The site on this target, a CAT RNA binding domain-containing protein from Bacilli, posed a problem of mixed chemistry. Its largely helical surface set leucines, isoleucines and alanines among polar and basic residues, so a partner had to cover hydrocarbon while accommodating hydrogen-bonding groups nearby. The starting design was an 82-residue minibinder with two helices joined by a long, highly charged loop.

Target sequence: MQVIKRINNNVAVCLDQNHDELVAFGKGIGYPKTPYELTDLSKIKLTFYRIDSRNFKLIKEIPENVLELSADIIQQAQTILSQDLNQNILFSLADHINFAIERSKKGYELIIHFRMIFVRFIPKSAKLAK

Starting design: SEELRKKLKIIKELLAEFIMSGLYSDDLFDVDDNDEKDDKDKKKKKKDDDDDDDKKRRKVIRVILKLLLKFLGKILPIVLSS

All structures and effects on binding were computational predictions, and none was measured. Each mutant was built from, and compared with, the working design, meaning the best one found up to that point. All changes were in the binder.

## Mutant 1

Changing Ile78 to Val in helix 2 left predicted binding essentially unchanged. Isoleucine had only grazed target Asn65, whereas valine rested against it in a shifted pose. The closer contact brought no evident benefit, and Ile78 stayed.

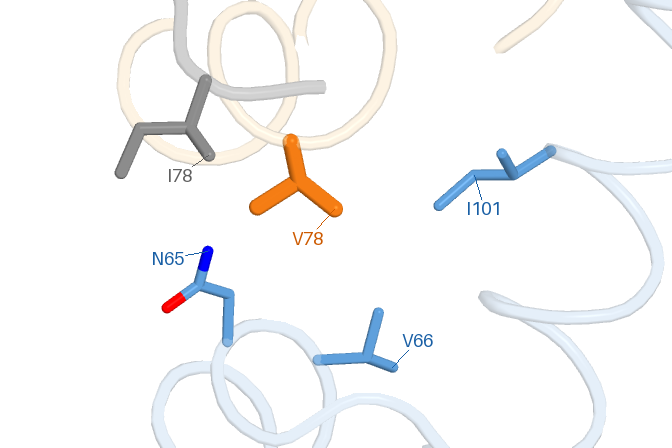
Ile78 to Val near target Asn65, Val66 and Ile101, with the old side chain gray, the new one orange and target residues blue. Only one of the repeated predictions is pictured each time, with dashes for its possible hydrogen bonds; some don't hold up in repeat predictions, and the text doesn't count them.

## Mutant 2

With Lys7 to Arg, Ile10 to Leu and Leu14 to Ser, all in helix 1, computed binding went up. Lys7 had scarcely reached target Ser104. Arginine, with more hydrogen-bond donors, bonded to Ser104 and the Ile101 backbone and lay against Lys105 and Tyr108. Leu10 exchanged a marginal contact with target Tyr108 for packing against Ser104 and Gly107, while position 14 moved from target Arg103 to Ala100.

The pose shifted, and binder Glu3 and Lys6 also met target Tyr108. Helix 1 appeared better seated, although no single change could be credited. This became the working design.

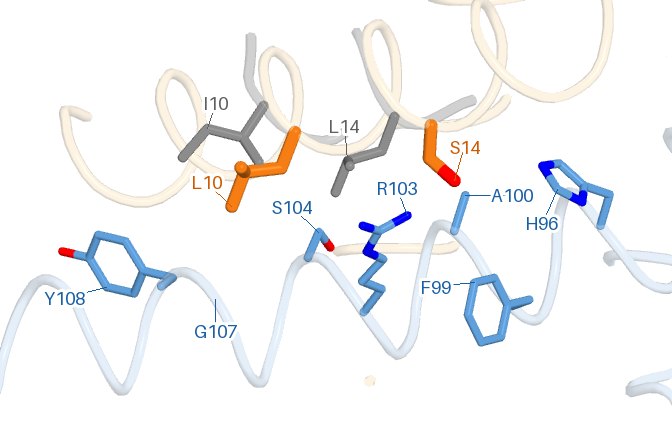
Leu14 to Ser and Ile10 to Leu, with target residues including Ala100, Arg103, Ser104 and Gly107.

## Mutant 3

Lys59 to Ile and Val60 to Ala, in helix 2, made little difference to predicted binding. Ile59 largely withdrew from target Leu81, and the small Ala60 kept Leu81 but lost Leu85. A new backbone hydrogen bond between binder Leu28 and target Asn86 may have helped offset these losses. Neither change was kept.

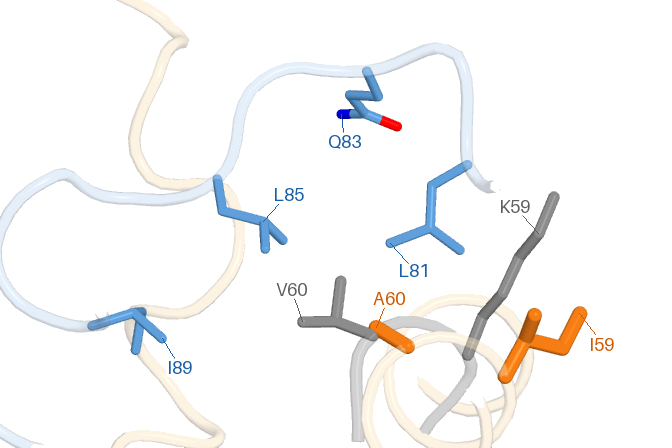
Val60 to Ala and Lys59 to Ile near target Leu81 and Leu85.

## Mutant 4

Predicted binding was about the same after Glu2 to Arg and Glu3 to Ser. The salt bridge from position 2 to target Arg115 disappeared, as did the contact of position 3 with Tyr108, and the shifted pose cost binder Arg7 its hydrogen bonds. The contacts did not explain this tolerance, though binder Phe18 gained target Phe99. Both glutamates stayed.

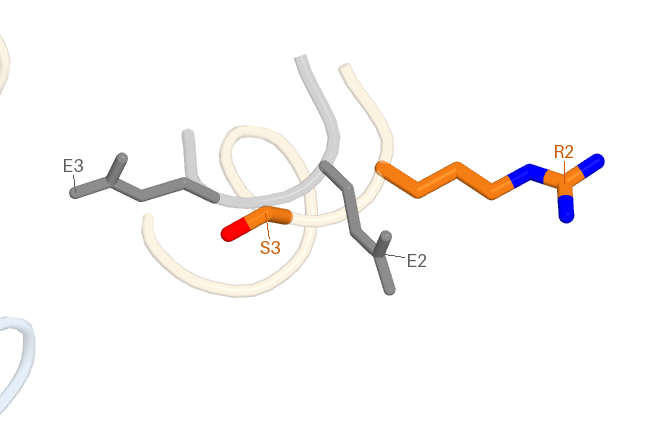
Glu3 to Ser and Glu2 to Arg, with the old binder overlaid on the new pose and no target residue close enough to draw.

## Mutant 5

Computed binding went down with Val60 to Tyr and Phe71 to Met. Tyrosine kept target Leu81 and Leu85 and added a hydrogen bond to Gln83. Methionine held target Leu69 and Ile73 but gave up Asp72 and Gln76, and binder Leu68 lost Ile73. Either change could have been responsible, and both were discarded.

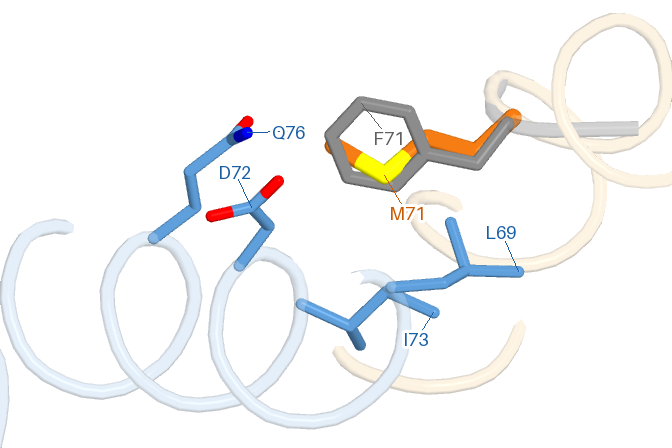
Phe71 to Met beside target Leu69, Asp72, Ile73 and Gln76.

## Mutant 6

Phe18 to Trp, in helix 1, left predicted binding effectively unchanged. Tryptophan preserved the packing against target Leu93 and His96 and added hydrogen bonds to Ser92 and His96. Such bonds replace others made to water, which may be why they brought no clear gain. Phe18 was retained.

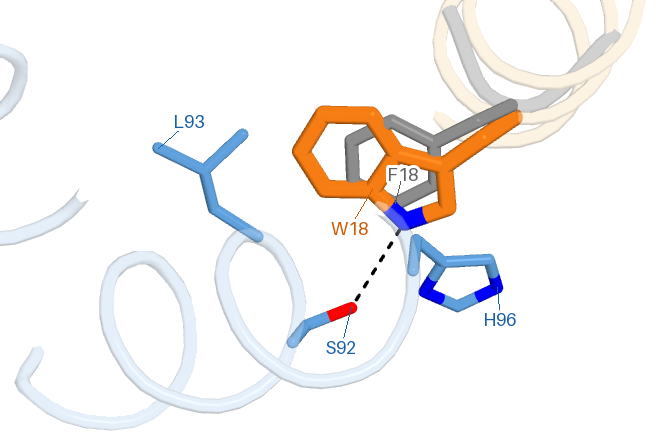
Phe18 to Trp against target Ser92, Leu93 and His96.

## Mutant 7

Asp30 to Pro in the loop, together with Phe71 to Asn, improved predicted binding. Proline, like aspartate, only brushed target Asn86. Asn71 kept target Leu69 but relinquished Asp72, Ile73 and Gln76, while binder Ile75 gained Ile101. Proline may have stiffened the loop, or asparagine may have suited a partly polar edge, but the effects were not separated. Both changes entered the working design.

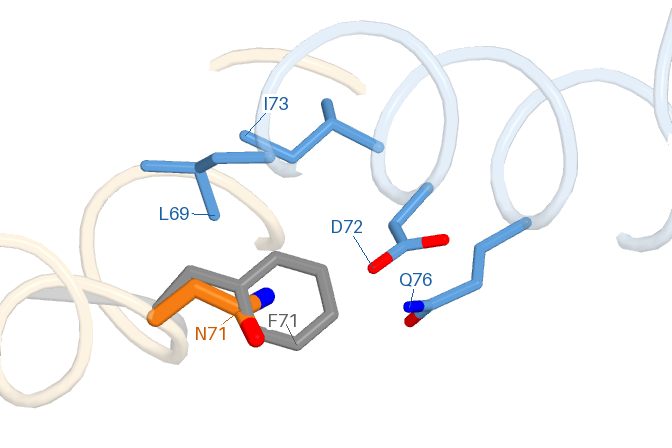
Phe71 to Asn beside target Leu69, Asp72, Ile73 and Gln76.

## Mutant 8

The single change Leu15 to Ala reduced predicted binding. Leucine had reached from helix 1 to target Ile97 and Ala100, whereas alanine hardly met even Ala100. The pose shifted, and binder Arg7 and Ile11 lost contacts too. A sizeable hydrophobic side chain here apparently helped to position the helix, and Leu15 stayed.

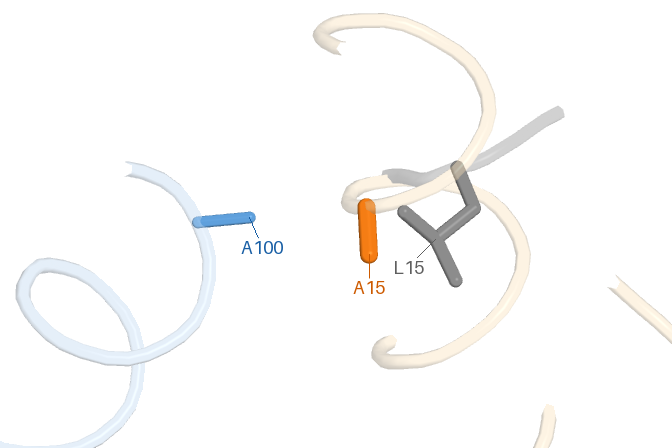
Leu15 to Ala near target Ala100, with the old binder overlaid on the new pose.

## Mutant 9

When Leu10 to Ile, Ile11 to Gly and Val79 to Ala were combined, computed binding went down. Position 10 lost target Ser104 and Gly107, and position 11 lost Ala100, Ile101 and Ser104, as the pose moved. Ala79 still touched target Ile101. Glycine, which lacks a side chain and destabilizes helices, was a plausible but unproven cause. The mutant was set aside.

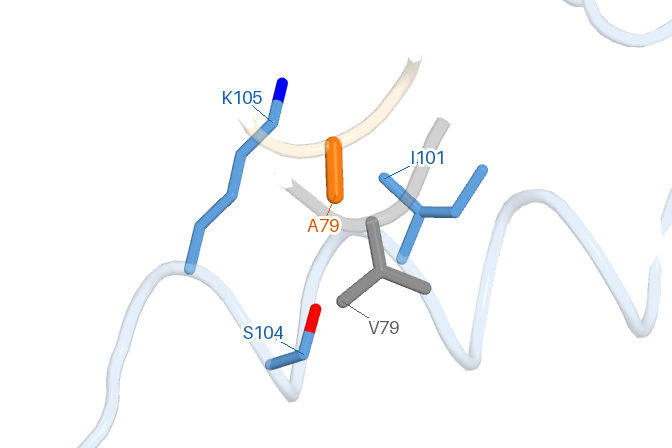
Val79 to Ala near target Ile101, Ser104 and Lys105.

## Mutant 10

Val63 to Leu, Ile64 to Tyr and Ile78 to Leu, all in helix 2, sharply reduced predicted binding. No reliable placement of the binder emerged, so new contacts could not be assigned. Val63 had fitted against target Ala77, Ile80 and Leu81, Ile64 had skirted Ile73, Ile74 and Ala77, and Ile78 had met Asn65, Val66 and Ile101. Added bulk at 63 and 64 may have crowded the interface. None was carried forward.

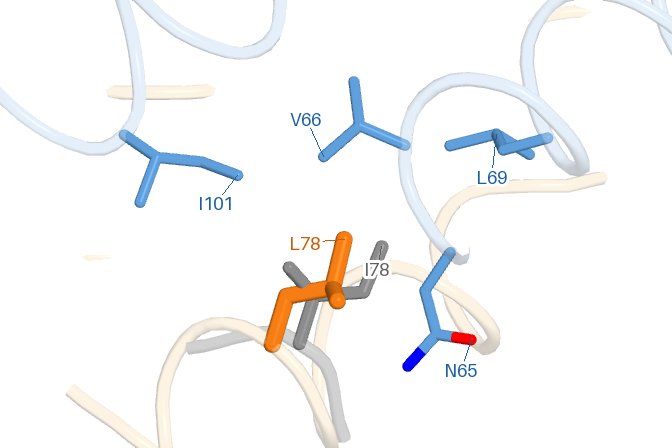
Ile78 to Leu with target Asn65, Val66, Leu69 and Ile101.

## Mutant 11

After Glu17 to Asp in helix 1, predicted binding held roughly steady. The shorter acid no longer formed a salt bridge with target Arg103, suggesting that this ion pair contributed little. Glu17 remained.

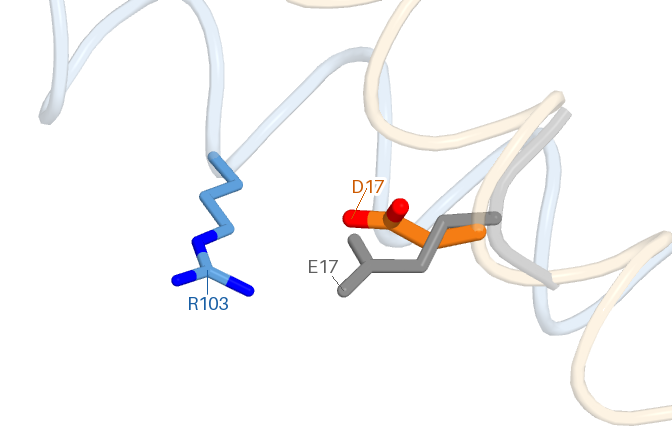
Glu17 to Asp near target Arg103.

## Mutant 12

Computed binding went up with Val60 to Ile. Valine had touched target Leu81 and Leu85, but isoleucine engaged only Leu85. Its extra carbon may have fitted that leucine more snugly, although the contacts alone did not account for the gain. Ile60 joined the working design.

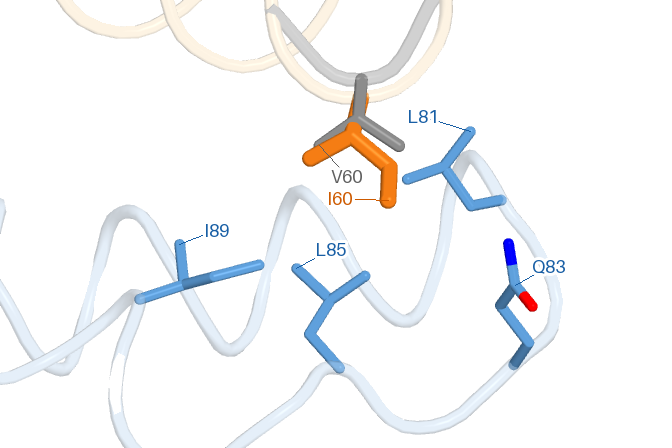
Val60 to Ile near target Leu81 and Leu85.

## Mutant 13

Glu2 to Asp, Leu28 to Phe and Val79 to Thr greatly reduced predicted binding. Asp2 lost the salt bridge to target Arg115. Phe28 turned a glancing loop contact with target Ile89 into a fuller one, and the more polar Thr79 kept Ile101 and added Ser104. In the shifted pose, binder Glu3 and Lys6 left target Tyr108, and Arg7 lost its bond to the Ile101 backbone. Mutant 4 had tolerated similar losses, so the cause was uncertain. The changes were dropped.

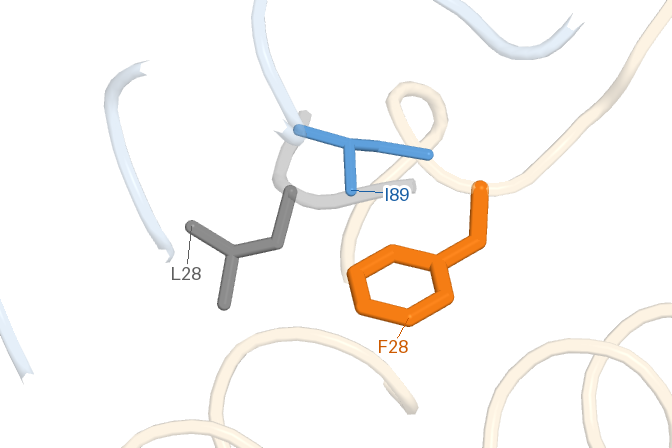
Leu28 to Phe beside target Ile89, with the old binder overlaid on the new pose.

## Mutant 14

Pairing Leu28 to Phe with Asp48 to Met, both in the loop, lowered computed binding. Position 48 made no lasting target contact before or after. Phe28 again met target Ile89, but binder Phe29 and Pro30 lost it, suggesting that the new ring displaced its neighbors. Phe28 was never tested alone, and neither change was adopted.

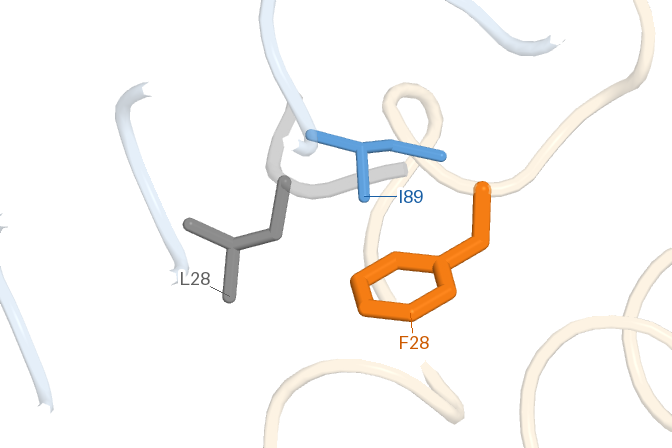
Leu28 to Phe at target Ile89, with the old binder laid over the new pose.

## Mutant 15

Glu3 to Arg, Leu10 to Ala and Ile60 to Leu sent computed binding down steeply. Arg3 lost target Tyr108, Ala10 no longer reached Ser104 or Gly107, and binder Arg7 lost its bond to the Ile101 backbone. Leu60 still touched target Leu85. The pattern pointed to a loosened helix 1 without isolating a cause, and the working design stood.

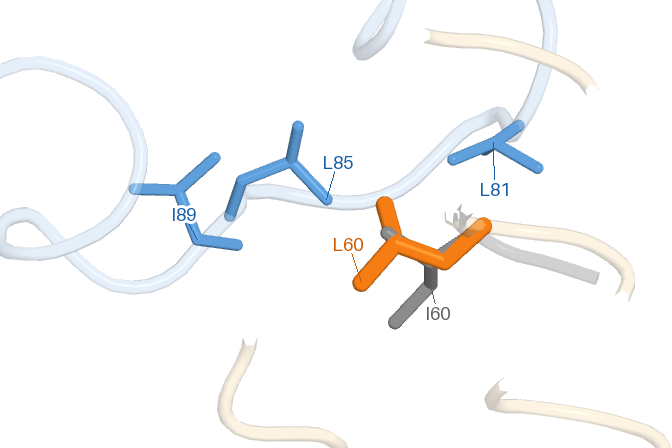
Ile60 to Leu near target Leu81, Leu85 and Ile89, with the old binder overlaid on the new pose.

## Mutant 16

Predicted binding was reduced by Lys37 to Arg and Lys59 to Arg, although both conserved charge. Loop position 37 remained without a steady partner, and Arg59 lay against target Leu81 as lysine had. Elsewhere, binder Pro30 lost target Ile89 and binder Asp32 lost its hydrogen bond to Asn86, hinting at an indirect effect on the loop. Both lysines stayed.

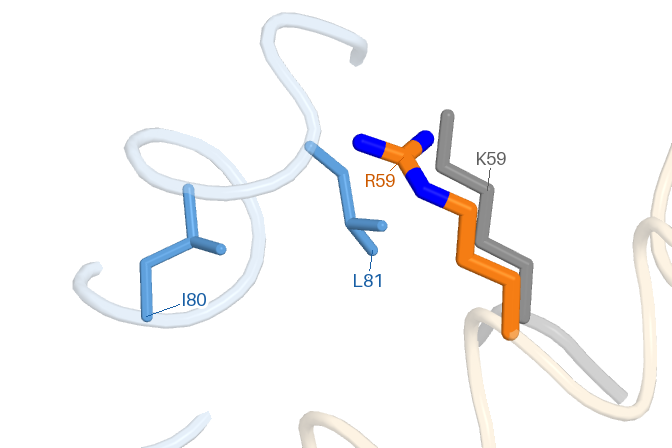
Lys59 to Arg beside target Ile80 and Leu81.

## Mutant 17

With Glu17 to Val, Phe29 to Trp and Pro30 to Lys, computed binding went far down. Val17 traded the salt bridge with target Arg103 for contact with Ile122. Trp29 kept target Ile89, but Lys30 lost the contacts that proline had by then made with Asn86 and Ile89. The pose shifted, pulling binder Glu3 and Lys6 off target Tyr108. A more flexible loop may have contributed, and the mutant was discarded.

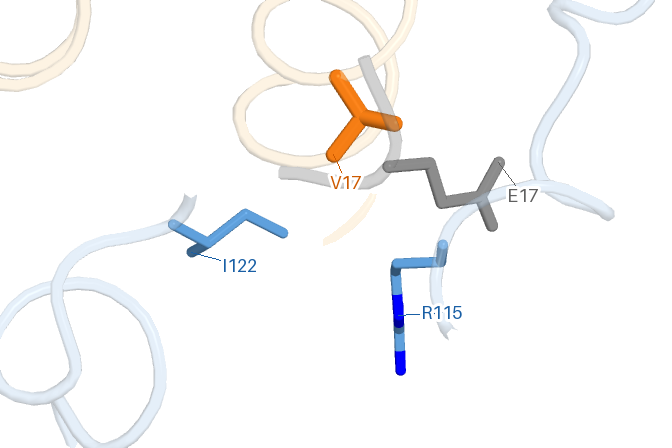
Glu17 to Val near target Arg115 and Ile122, with the old binder overlaid on the new pose.

## Mutant 18

Lys74 to Thr, in helix 2, strongly reduced predicted binding. Both side chains touched target Leu69, so the local contacts offered no explanation. The binder loop again lost its Pro30 contact with target Ile89 and its Asp32 bond to Asn86. Threonine's lower helix propensity or the lost charge may have mattered. Lys74 was retained.

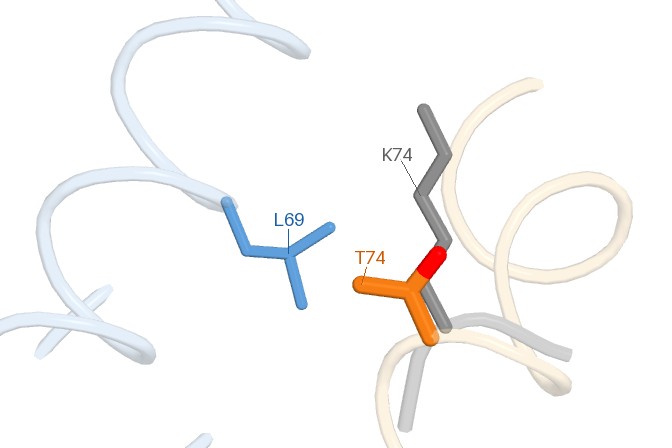
Lys74 to Thr beside target Leu69.

## Mutant 19

Computed binding went down on changing Leu67 to Val. Leucine had spanned target Ile73, Gln76, Ala77 and Ile80, whereas valine reached only Ile73 and Gln76. The shorter side chain probably left this hydrophobic patch underfilled, and a new hydrogen bond from binder Asn71 to target Gln76 did not compensate. Leu67 stayed.

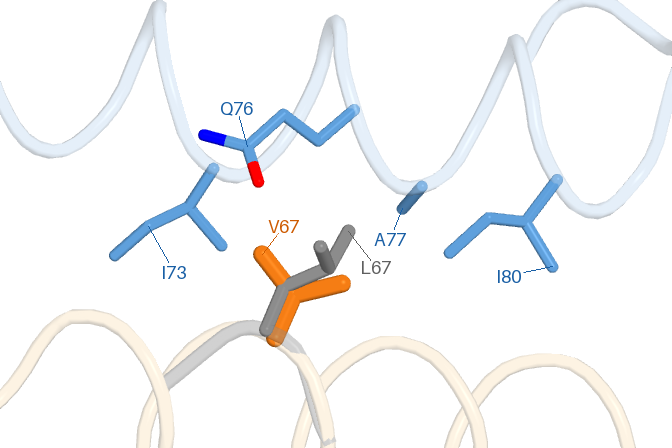
Leu67 to Val against target Ile73, Gln76, Ala77 and Ile80, with the old binder overlaid on the new pose.

## The final design

The best design was mutant 12, which carried Arg7, Leu10, Ser14, Pro30, Ile60 and Asn71. Its interface was modelled with confidence, and its predicted binding was greatly improved over the start.

Final sequence: SEELRKRLKLIKESLAEFIMSGLYSDDLFPVDDNDEKDDKDKKKKKKDDDDDDDKKRRKIIRVILKLLLKNLGKILPIVLSS

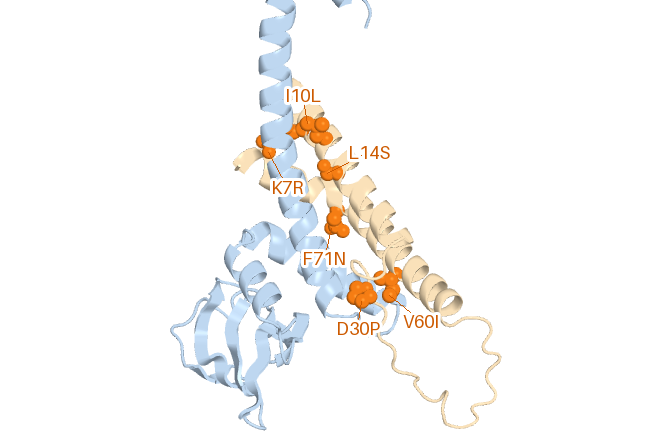
The final complex, with the target pale blue, the binder pale orange and side chains differing from the start as orange spheres.

The predictions favored an aliphatic core. In helix 1, binder Leu15 covered target Ile97 and Ala100, supported by Leu10, Ile11 and an aromatic residue at 18. In helix 2, binder Val63, Leu67 and Leu68 covered the target surface from Ile73 to Leu81, and isoleucine was preferred to valine at 60, beside target Leu85. Binder Lys74 was also preferred to threonine, for unclear reasons.

Around this core, the favored design had Arg7 hydrogen-bonding to target Ile101 and Ser104, small polar residues at 14 and 71, and a Phe29–Pro30 loop against target Ile89, although these were never tested singly. Its salt bridges to target Arg103 and Arg115 appeared dispensable. The predictions argued against shortening binder Leu15 or Leu67 and, less conclusively, against glycine at 11, alanine at 10, lysine at 30 and added bulk at 28, 63 or 64.